# Side-chain changes in a minibinder against an actinomycete plasmid replication-relaxation protein

A surface that mixes greasy side chains, charges and exposed backbone poses an awkward problem: a binder must cover the nonpolar parts without stranding polar groups away from water or a partner. The site considered here, spread over helices, strands and loops, was such a surface. It belonged to a plasmid replication-relaxation protein from Actinomycetes, of which the sequence below may be a single domain.

Target sequence: MTRTDVDAGAGDREALAVLVQYRMATTEQMHLVIAPRVRIEQTRRRLAKLRTEGLVDRITLPQAGRRRVWFATGYGVQESAAWPRCWHR

Starting minibinder, 73 residues: QLLFIDLTKETLGQIAEYWVSQPLDPADLKYFLEYNIDRAKLRELLEQFLKAAENSPEKREKVEKVFEEVLSQ

This is the structural model for those sequences.
């Protein structure tokens, strides 16, 4: 291995699971939950990737300083339910 | 629950405007309402959707049908 064995899909699965559980969240709220100790740009890129894959989408709220609010799509909810879960840790 | 957008009338209106401003797929809207919107807010959100779509009979009909399905559950 030439680097840490970090599963990029695991981070994507966590972000999607958070949105399925909490329904809607701003980029800032997602960042505080999933990656509070790294730069918010990492969270922005992760959410953009999930949106490109059709698993999440966003609404831009013009009156709230153009903040983006993220949510899981129907496809994202189905995929989250199909992904492996760790029930016995 | 830990996180949530405050679902004020203003926020519900912005959600409605988002959906109406793009091609409206009934299946996508149904999933969104079922997974993201508290049932107590559905009738208020419907009012916002109908206002946003006031100039599009096609979109109004789609909205009414989807909300009827979700509310009947």
């Amino acid at each position: 291995m030439t680097r840490t064995d970090v599963d990029a899909g695991a981070g994507d699965r966590e972000a999607l699971a958070v949105l399925v559980q909490y329904r809607m969240a701003t980029t800032e709220q997602m960042h505080l939950v999933i990656a509070p100790r790294v730069r918010i740009e990492q969270t922005r890129r992760r959410l953009a990737k999930l949106r490109t894959e059709g698993l999440v989408d966003r609404i831009t709220l013009p009156q709230a300083g153009r903040r983006r609010v993220w949510f899981a799509t129907g496809y994202g909810v189905q995929e989250s339910a199909a992904w492996p879960r760790c029930w016995h840790r | 629950q830990l996180l949530f957008i405050d679902l004020t009338k203003e926020t519900l209106g912005q959600i409605a405007e988002y959906w109406v401003s793009q091609p409206l797929d009934p299946a996508d809207l149904k999933y969104f309402l079922e997974y993201n919107i508290d049932r107590a807010k559905l009738r208020e959100l419907l009012e916002q959707f109908l206002k946003a779509a006031e100039n599009s009979p096609e979109k109004r009909e789609k909205v009414e049908k989807v909300f009827e399905e979700v509310l009947s559950q």

All structures and effects on binding described here were predicted by computation, and none was measured in a laboratory. Each step applied its mutations to the best design so far and was judged against that design.

## Step 1: L3->R + F32->M + Y35->V

The binder received a positive charge in its N-terminal loop and gave up two aromatic rings in helix 2. The starting design could not be placed reliably on the target, so the old residues had no known partners. The variant ranked lower and was dropped. Its placement was also uncertain, leaving no contacts to explain the result.

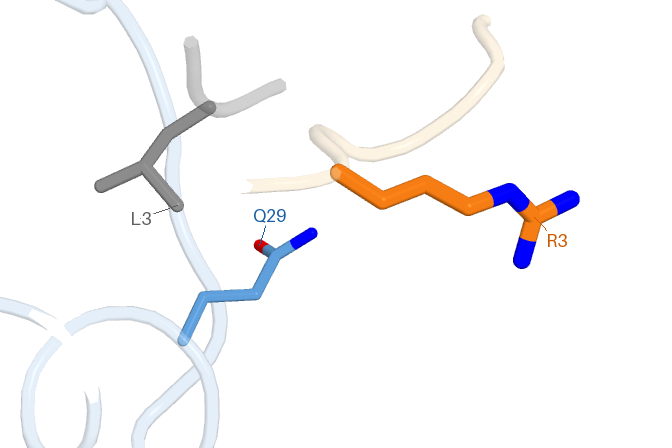
L3->R near target Q29, with the old binder laid onto the new pose; the old side chain is gray, the new one orange and target residues blue. Dashes in these pictures mark polar contacts in a single prediction; the text follows the consensus of the predictions, so the two can differ.

## Step 2: L3->F + I15->E + N36->D

These mutations enlarged a loop leucine and put an acid into each of the binder's first two helices, again at positions with unknown contacts. Together they were predicted to impair binding, and the starting design stayed. No dependable pose emerged. Charging the nonpolar position 15 may have been costly, but that mutation was never tested alone.

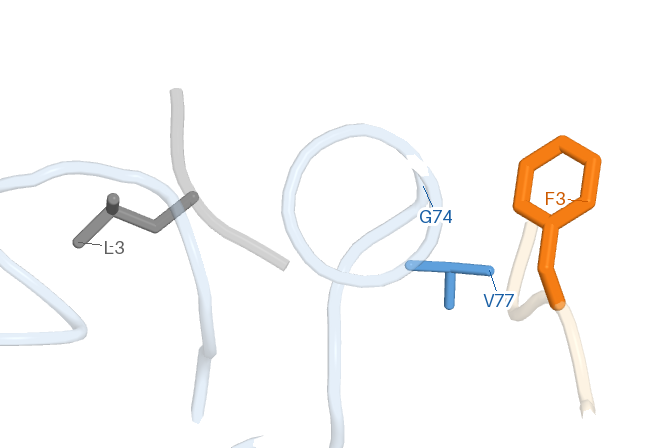
L3->F with target G74 and V77, the old binder overlaid on the new pose.

## Step 3: L2->Y + F4->L + Y35->D

The binder's N-terminal loop gained a ring at position 2 and lost one at position 4, while a helix 2 tyrosine became an acid. None of the old residues had assignable contacts. This combination ranked below the start and was set aside. With neither design settled on the target, the cause remained unclear.

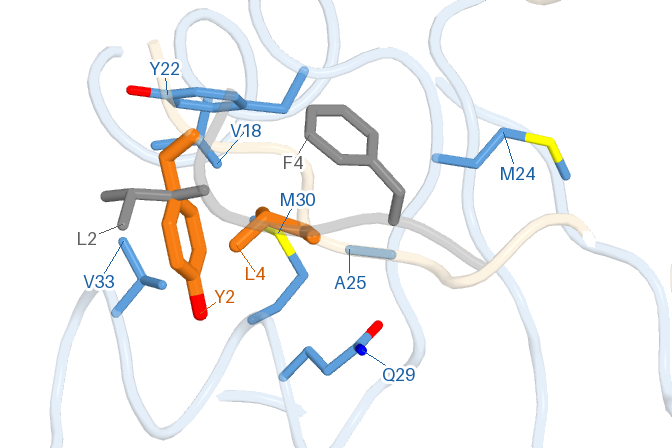
F4->L and L2->Y among target residues including Y22, M24, Q29 and V33.

## Step 4: E17->I + Y31->D + D38->P

An acid in binder helix 1 became nonpolar, a helix 2 tyrosine became acidic, and proline entered the following loop. What the original residues touched was unknown. The modelled interface improved, and all three mutations were carried forward.

The binder now had a defined position. Its D31 lay against target G74, P38 grazed target R23, and I17 made no lasting contact. Proline may have stiffened the loop, or aspartate may have fitted where tyrosine was too bulky, but the credit could not be divided.

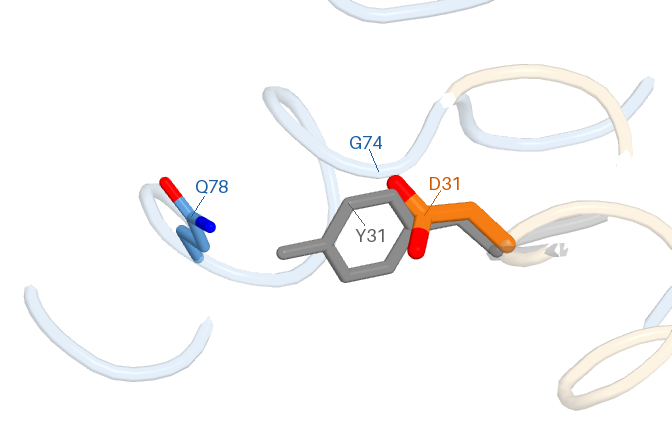
Y31->D beside target G74 and Q78.

## Step 5: L2->S + I5->H + L7->I

All three mutations fell in the binder's N-terminal loop, where L2 had rested on target Y22, I5 had covered target M24 and V69, and L7 had brushed target M24. The set was predicted to diminish binding and was not kept. The variant no longer had a reliable placement. Putting polar side chains at positions 2 and 5 plausibly weakened the loop's nonpolar contact, although the altered branching at position 7 could also have mattered.

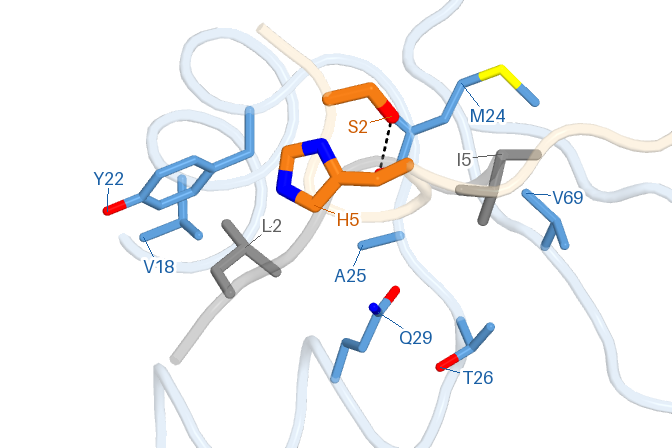
I5->H and L2->S with target residues including Y22, M24 and V69.

## Step 6: T11->F + Y18->L + F32->I

Binder T11 had touched target L61. Binder Y18 had hydrogen-bonded to target D57 and the backbone of target R58 while leaning on I59, and binder F32 had sat on target M24, I59 and F71. The variant ranked far lower and was discarded. Its pose could not be established. Removing two aromatic contacts around target I59 at once was a likely cause, with crowding by the new F11 another possibility.

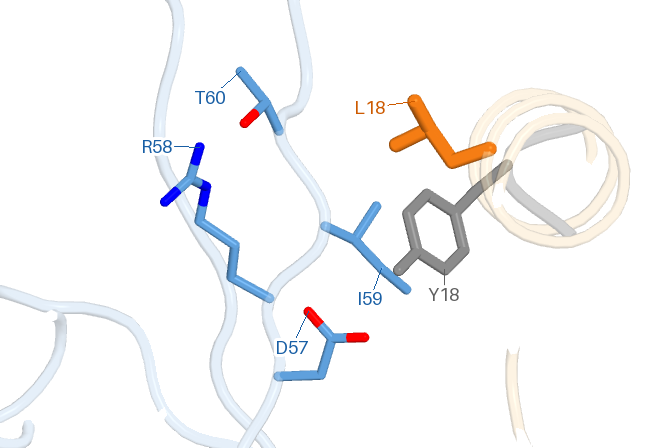
Y18->L next to target D57, R58, I59 and T60.

## Step 7: L3->S + T11->V + F32->A

In the best design so far, L3 had no regular partner, T11 met target L61, and F32 covered target M24, I59 and F71. Predicted binding was about the same after the mutations, which were not adopted.

Binder S3 lightly touched target Y22 and M24, V11 stayed on target L61, and A32 lost the ring's contacts. Elsewhere, binder Y18 gained packing against target D57, and the backbone of binder I37 formed a hydrogen bond to target R23. These gains may have offset the missing ring.

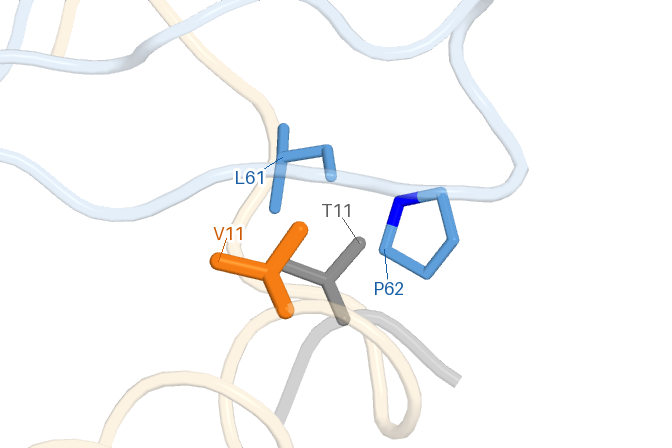
T11->V beside target L61 and P62.

## Step 8: L7->T

Threonine replaced a binder loop leucine that had made only glancing contact with target M24. The modelled interface deteriorated, so leucine stayed. The binder's placement became uncertain, which so light a contact did not readily explain. Leucine may have helped to shape the loop; both replacements tried here, threonine and the isoleucine of step 5, branched closer to the backbone.

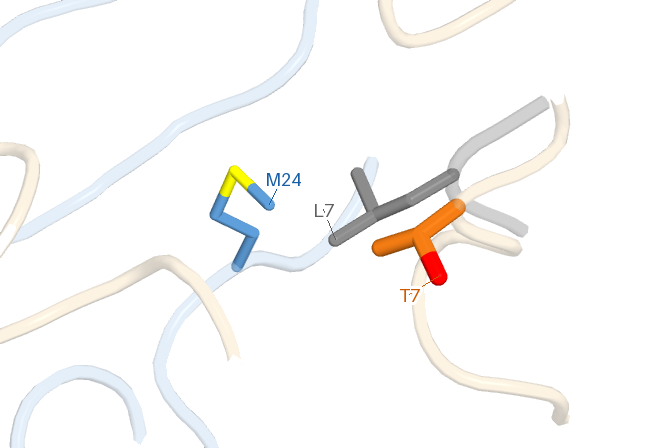
L7->T next to target M24.

## Step 9: L2->A + D6->A + Y35->H

Binder L2 had lain against target Y22 and binder Y35 against target V77, while D6 had no persistent contact. The ranking hardly moved, and the step 4 design remained in place. A2 still reached target Y22, H35 still met target V77, and A6 stayed free. Position 2 apparently did not need a long side chain, and histidine's ring seemed able to stand in for tyrosine's.

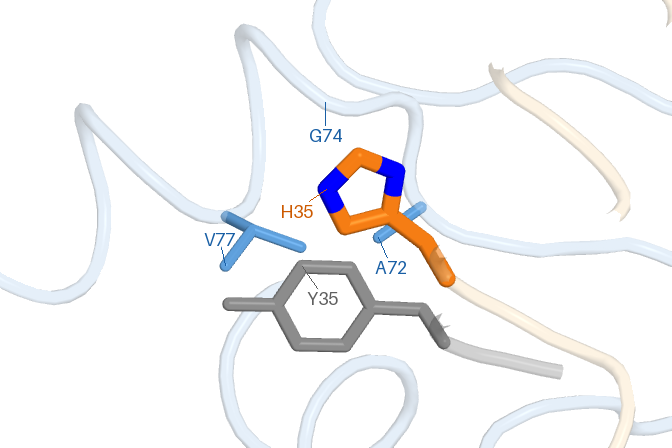
Y35->H with target A72, G74 and V77.

## Step 10: L2->I + F4->A + Y18->K

Binder L2 and F4 had both touched target Y22, and binder Y18 had engaged the target strand at D57, R58 and I59. The mutations left predicted binding essentially unchanged and were not retained.

I2 only skimmed target Y22, while the backbone of A4 hydrogen-bonded to target Q29. K18 formed a salt bridge with target D57 and lay along target I59 and F71. Lysine probably reproduced both of tyrosine's roles, offering a polar tip to the acid and a hydrocarbon stem to its nonpolar neighbors.

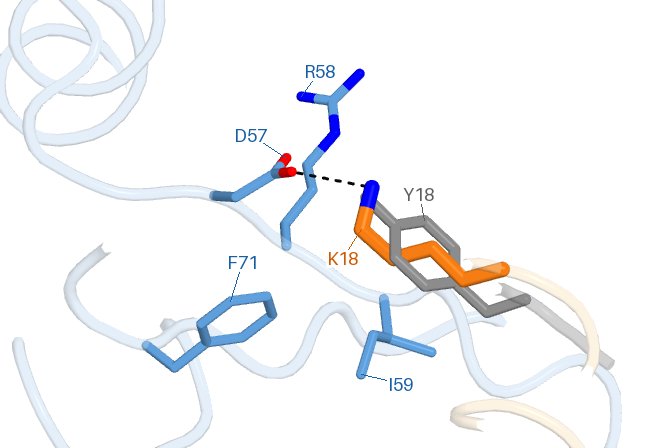
Y18->K with target D57, R58, I59 and F71.

## Step 11: I5->V

This mutation trimmed one carbon from a binder side chain that had rested on target M24 and V69. The variant ranked level with the best design so far, which kept its isoleucine. Valine held both contacts and also touched target A25, suggesting that either branched, nonpolar residue suited this patch.

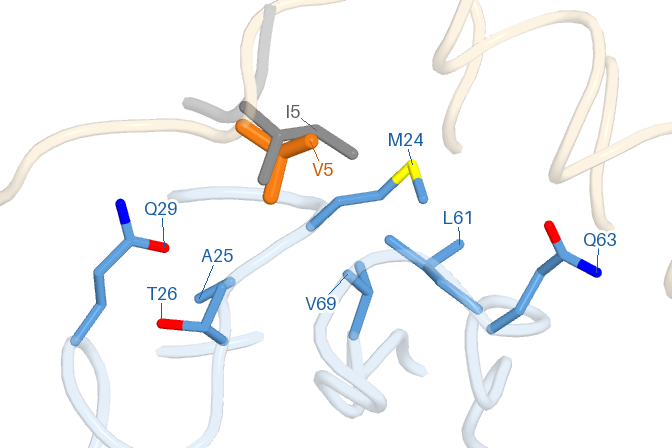
I5->V among target residues including M24, A25 and V69.

## Step 12: E10->L + Q14->F + Y18->A

Three positions in binder helix 1 lost their polar groups. E10 had no consistent partner, Q14 had touched target P62, and Y18 had contacted target D57, R58 and I59. Binding was predicted to diminish, and the variant was dropped. It gave no trustworthy pose. Alanine at position 18, like leucine and unlike lysine, offered target D57 no polar partner, a plausible explanation although each came with other mutations.

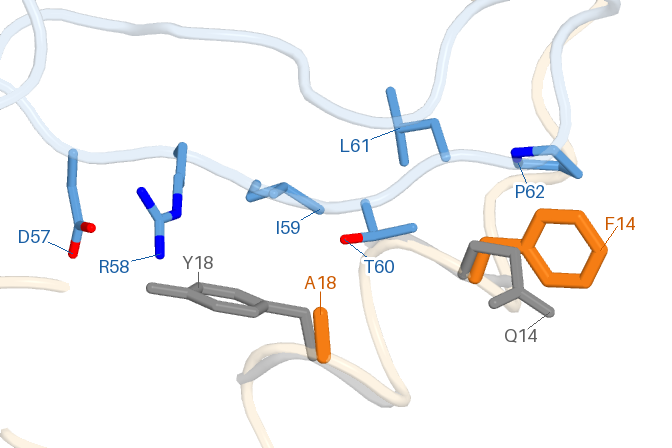
Y18->A and Q14->F along target D57 to P62, with the variant laid onto the earlier design's pose.

## Step 13: N36->G

At the end of binder helix 2, glycine replaced an asparagine that had pressed against target M24. This single mutation was predicted to boost binding greatly, and the variant became the best design so far.

G36 itself made only light contact with target R23, M24 and F71, but the effects spread. Binder Y18 gained contact with target T60, binder W19 reached target I59, and binder D31 shifted its packing from target G74 to T73. Removing the side chain probably let the helices settle more snugly, and glycine's backbone freedom may also have eased the turn out of helix 2.

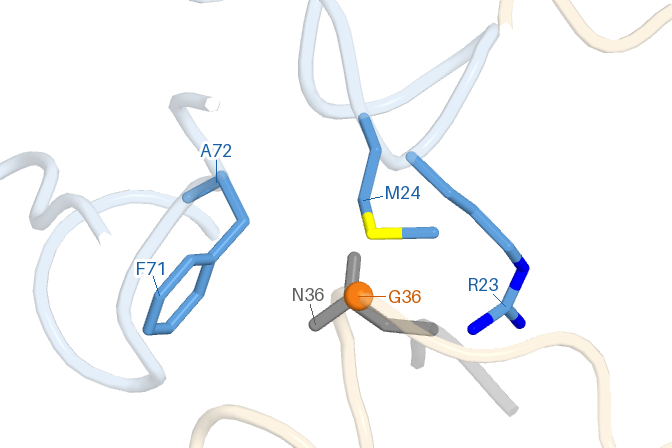
N36->G with target R23, M24, F71 and A72.

## Step 14: D28->R + E34->L + E68->S

Binder D28 had held a negative charge close to that of target D57. Binder E34 had hydrogen-bonded through its backbone to target R23, and E68 in helix 4 had no stable contact. The new design ranked higher, and all three mutations were kept.

R28 formed a salt bridge with target D57 and a hydrogen bond to the backbone of target R58. L34 preserved the backbone bond, and S68 remained uninvolved. Binder G36 added a backbone bond to target R23, while binder I37 and P38 lost their packing on target M24 and R23, respectively. Turning repulsion into attraction at position 28 was the most natural explanation, though no variant isolated it.

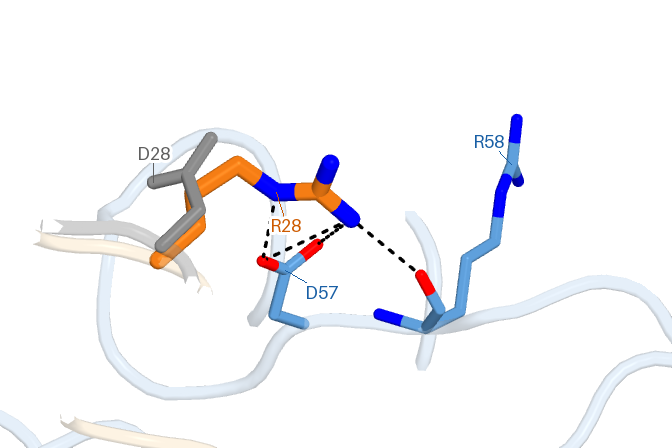
D28->R facing target D57 and R58.

## Step 15: Y35->D

The ring of binder Y35 had stretched across target T73, G74 and V77. Exchanging it for aspartate was predicted to impair binding, so tyrosine was retained.

D35 hydrogen-bonded to the backbone of target G74 and still touched target V77. Binder I37 and P38 regained their earlier packing, but the bond from binder G36 to target R23 disappeared. A short acid, costly to remove from water, apparently could not replace a broad ring even with a new hydrogen bond. That reading fitted the tolerance of histidine in step 9.

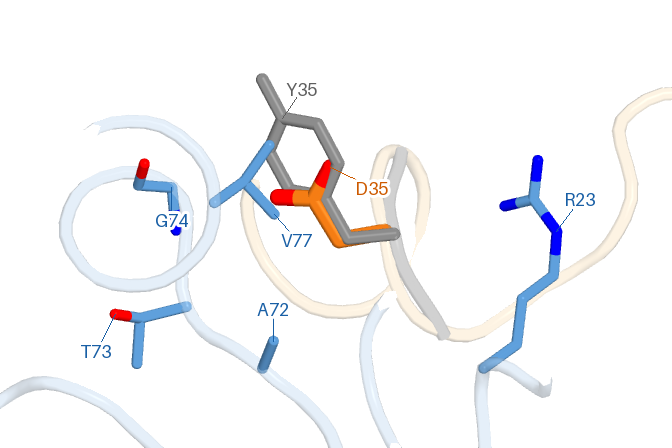
Y35->D with target R23, A72, T73, G74 and V77.

## Step 16: K9->P

Proline replaced a lysine in binder helix 1 that had no sustained contact with the target. The modelled interface was about as good as before, and the mutation was left out. P9 likewise found no partner. Proline often disrupts helices, but this position lay near the helix's beginning, where it was probably easier to accommodate.

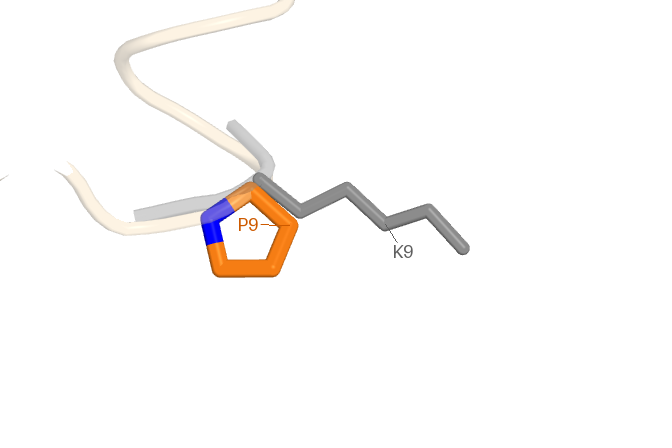
K9->P, with no target residue close enough to be drawn.

## Step 17: F32->L

Binder F32 had spanned target M24, I59 and F71. With leucine in its place the design ranked lower, and phenylalanine stayed. L32 reached only target F71, although binder I37 picked up target M24.

The smaller side chain seemingly covered too little of the patch. Size alone was not the whole story, since alanine had been tolerated in step 7. That variant, however, carried other mutations, gained contacts elsewhere and preceded N36->G, so the ring's value may have depended on its surroundings.

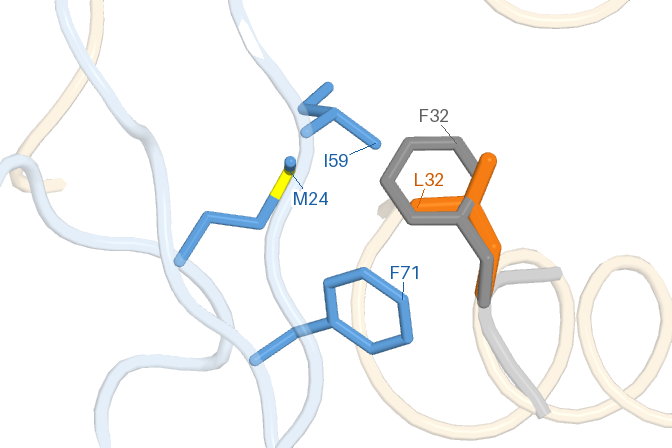
F32->L against target M24, I59 and F71.

## Step 18: Q14->Y

Tyrosine replaced binder Q14, which by this stage lay against target Q63. Predicted binding showed little change, and glutamine was kept. Y14 touched both P62 and Q63 of the target, so extra contact with this loop appeared to bring little benefit.

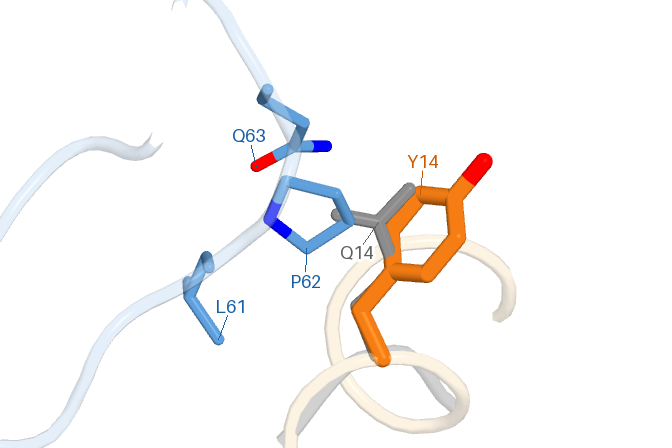
Q14->Y beside target L61, P62 and Q63.

## The final design and what the target wants

The best design overall was that of step 14, carrying E17->I + D28->R + Y31->D + E34->L + N36->G + D38->P + E68->S. It ranked far higher than the start, and its interface was predicted with confidence.

Final sequence: QLLFIDLTKETLGQIAIYWVSQPLDPARLKDFLLYGIPRAKLRELLEQFLKAAENSPEKREKVEKVFSEVLSQ

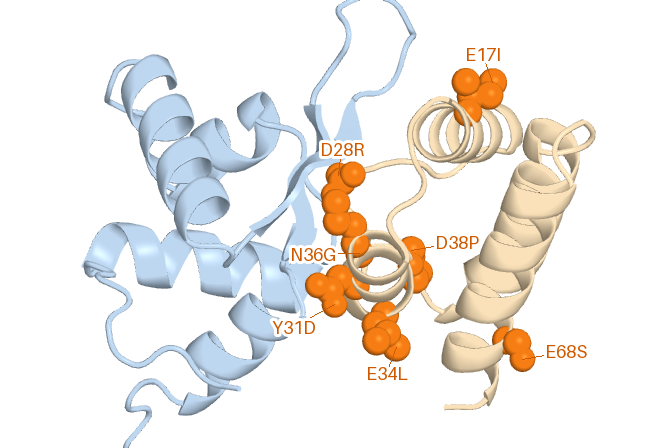
The whole final complex, with the target pale blue, the binder pale orange and side chains that differ from the start as orange spheres.

The predictions favored a binder whose helix 2 fitted closely against the target. Single mutations gave the clearest evidence: glycine over asparagine at position 36, phenylalanine over leucine at 32 to cover target M24, I59 and F71, and tyrosine over aspartate at 35 to cover target T73, G74 and V77. The backbones of binder residues 34, 36 and 37 all hydrogen-bonded to target R23, suggesting that the shape of this turn mattered. Arginine at 28, facing target D57, and aspartate at 31, by target T73 and G74, were favored only as members of combined mutations.

On helix 1, binder I15, Y18 and W19 gathered around target I59, and position 18 appeared to suit a long side chain with a polar end, either tyrosine or lysine. In the N-terminal loop, binder F4 covered target Y22, A25, Q29 and V33, though alanine was tolerated there in one combination. The predictions favored isoleucine or valine at position 5 and leucine at 7, both near target M24.

The models argued against threonine at position 7, against an acid at 35 and, less directly, against an acid facing target D57 or the joint loss of the rings at 18 and 32. Mutating positions 9 and 14 individually offered no predicted gain.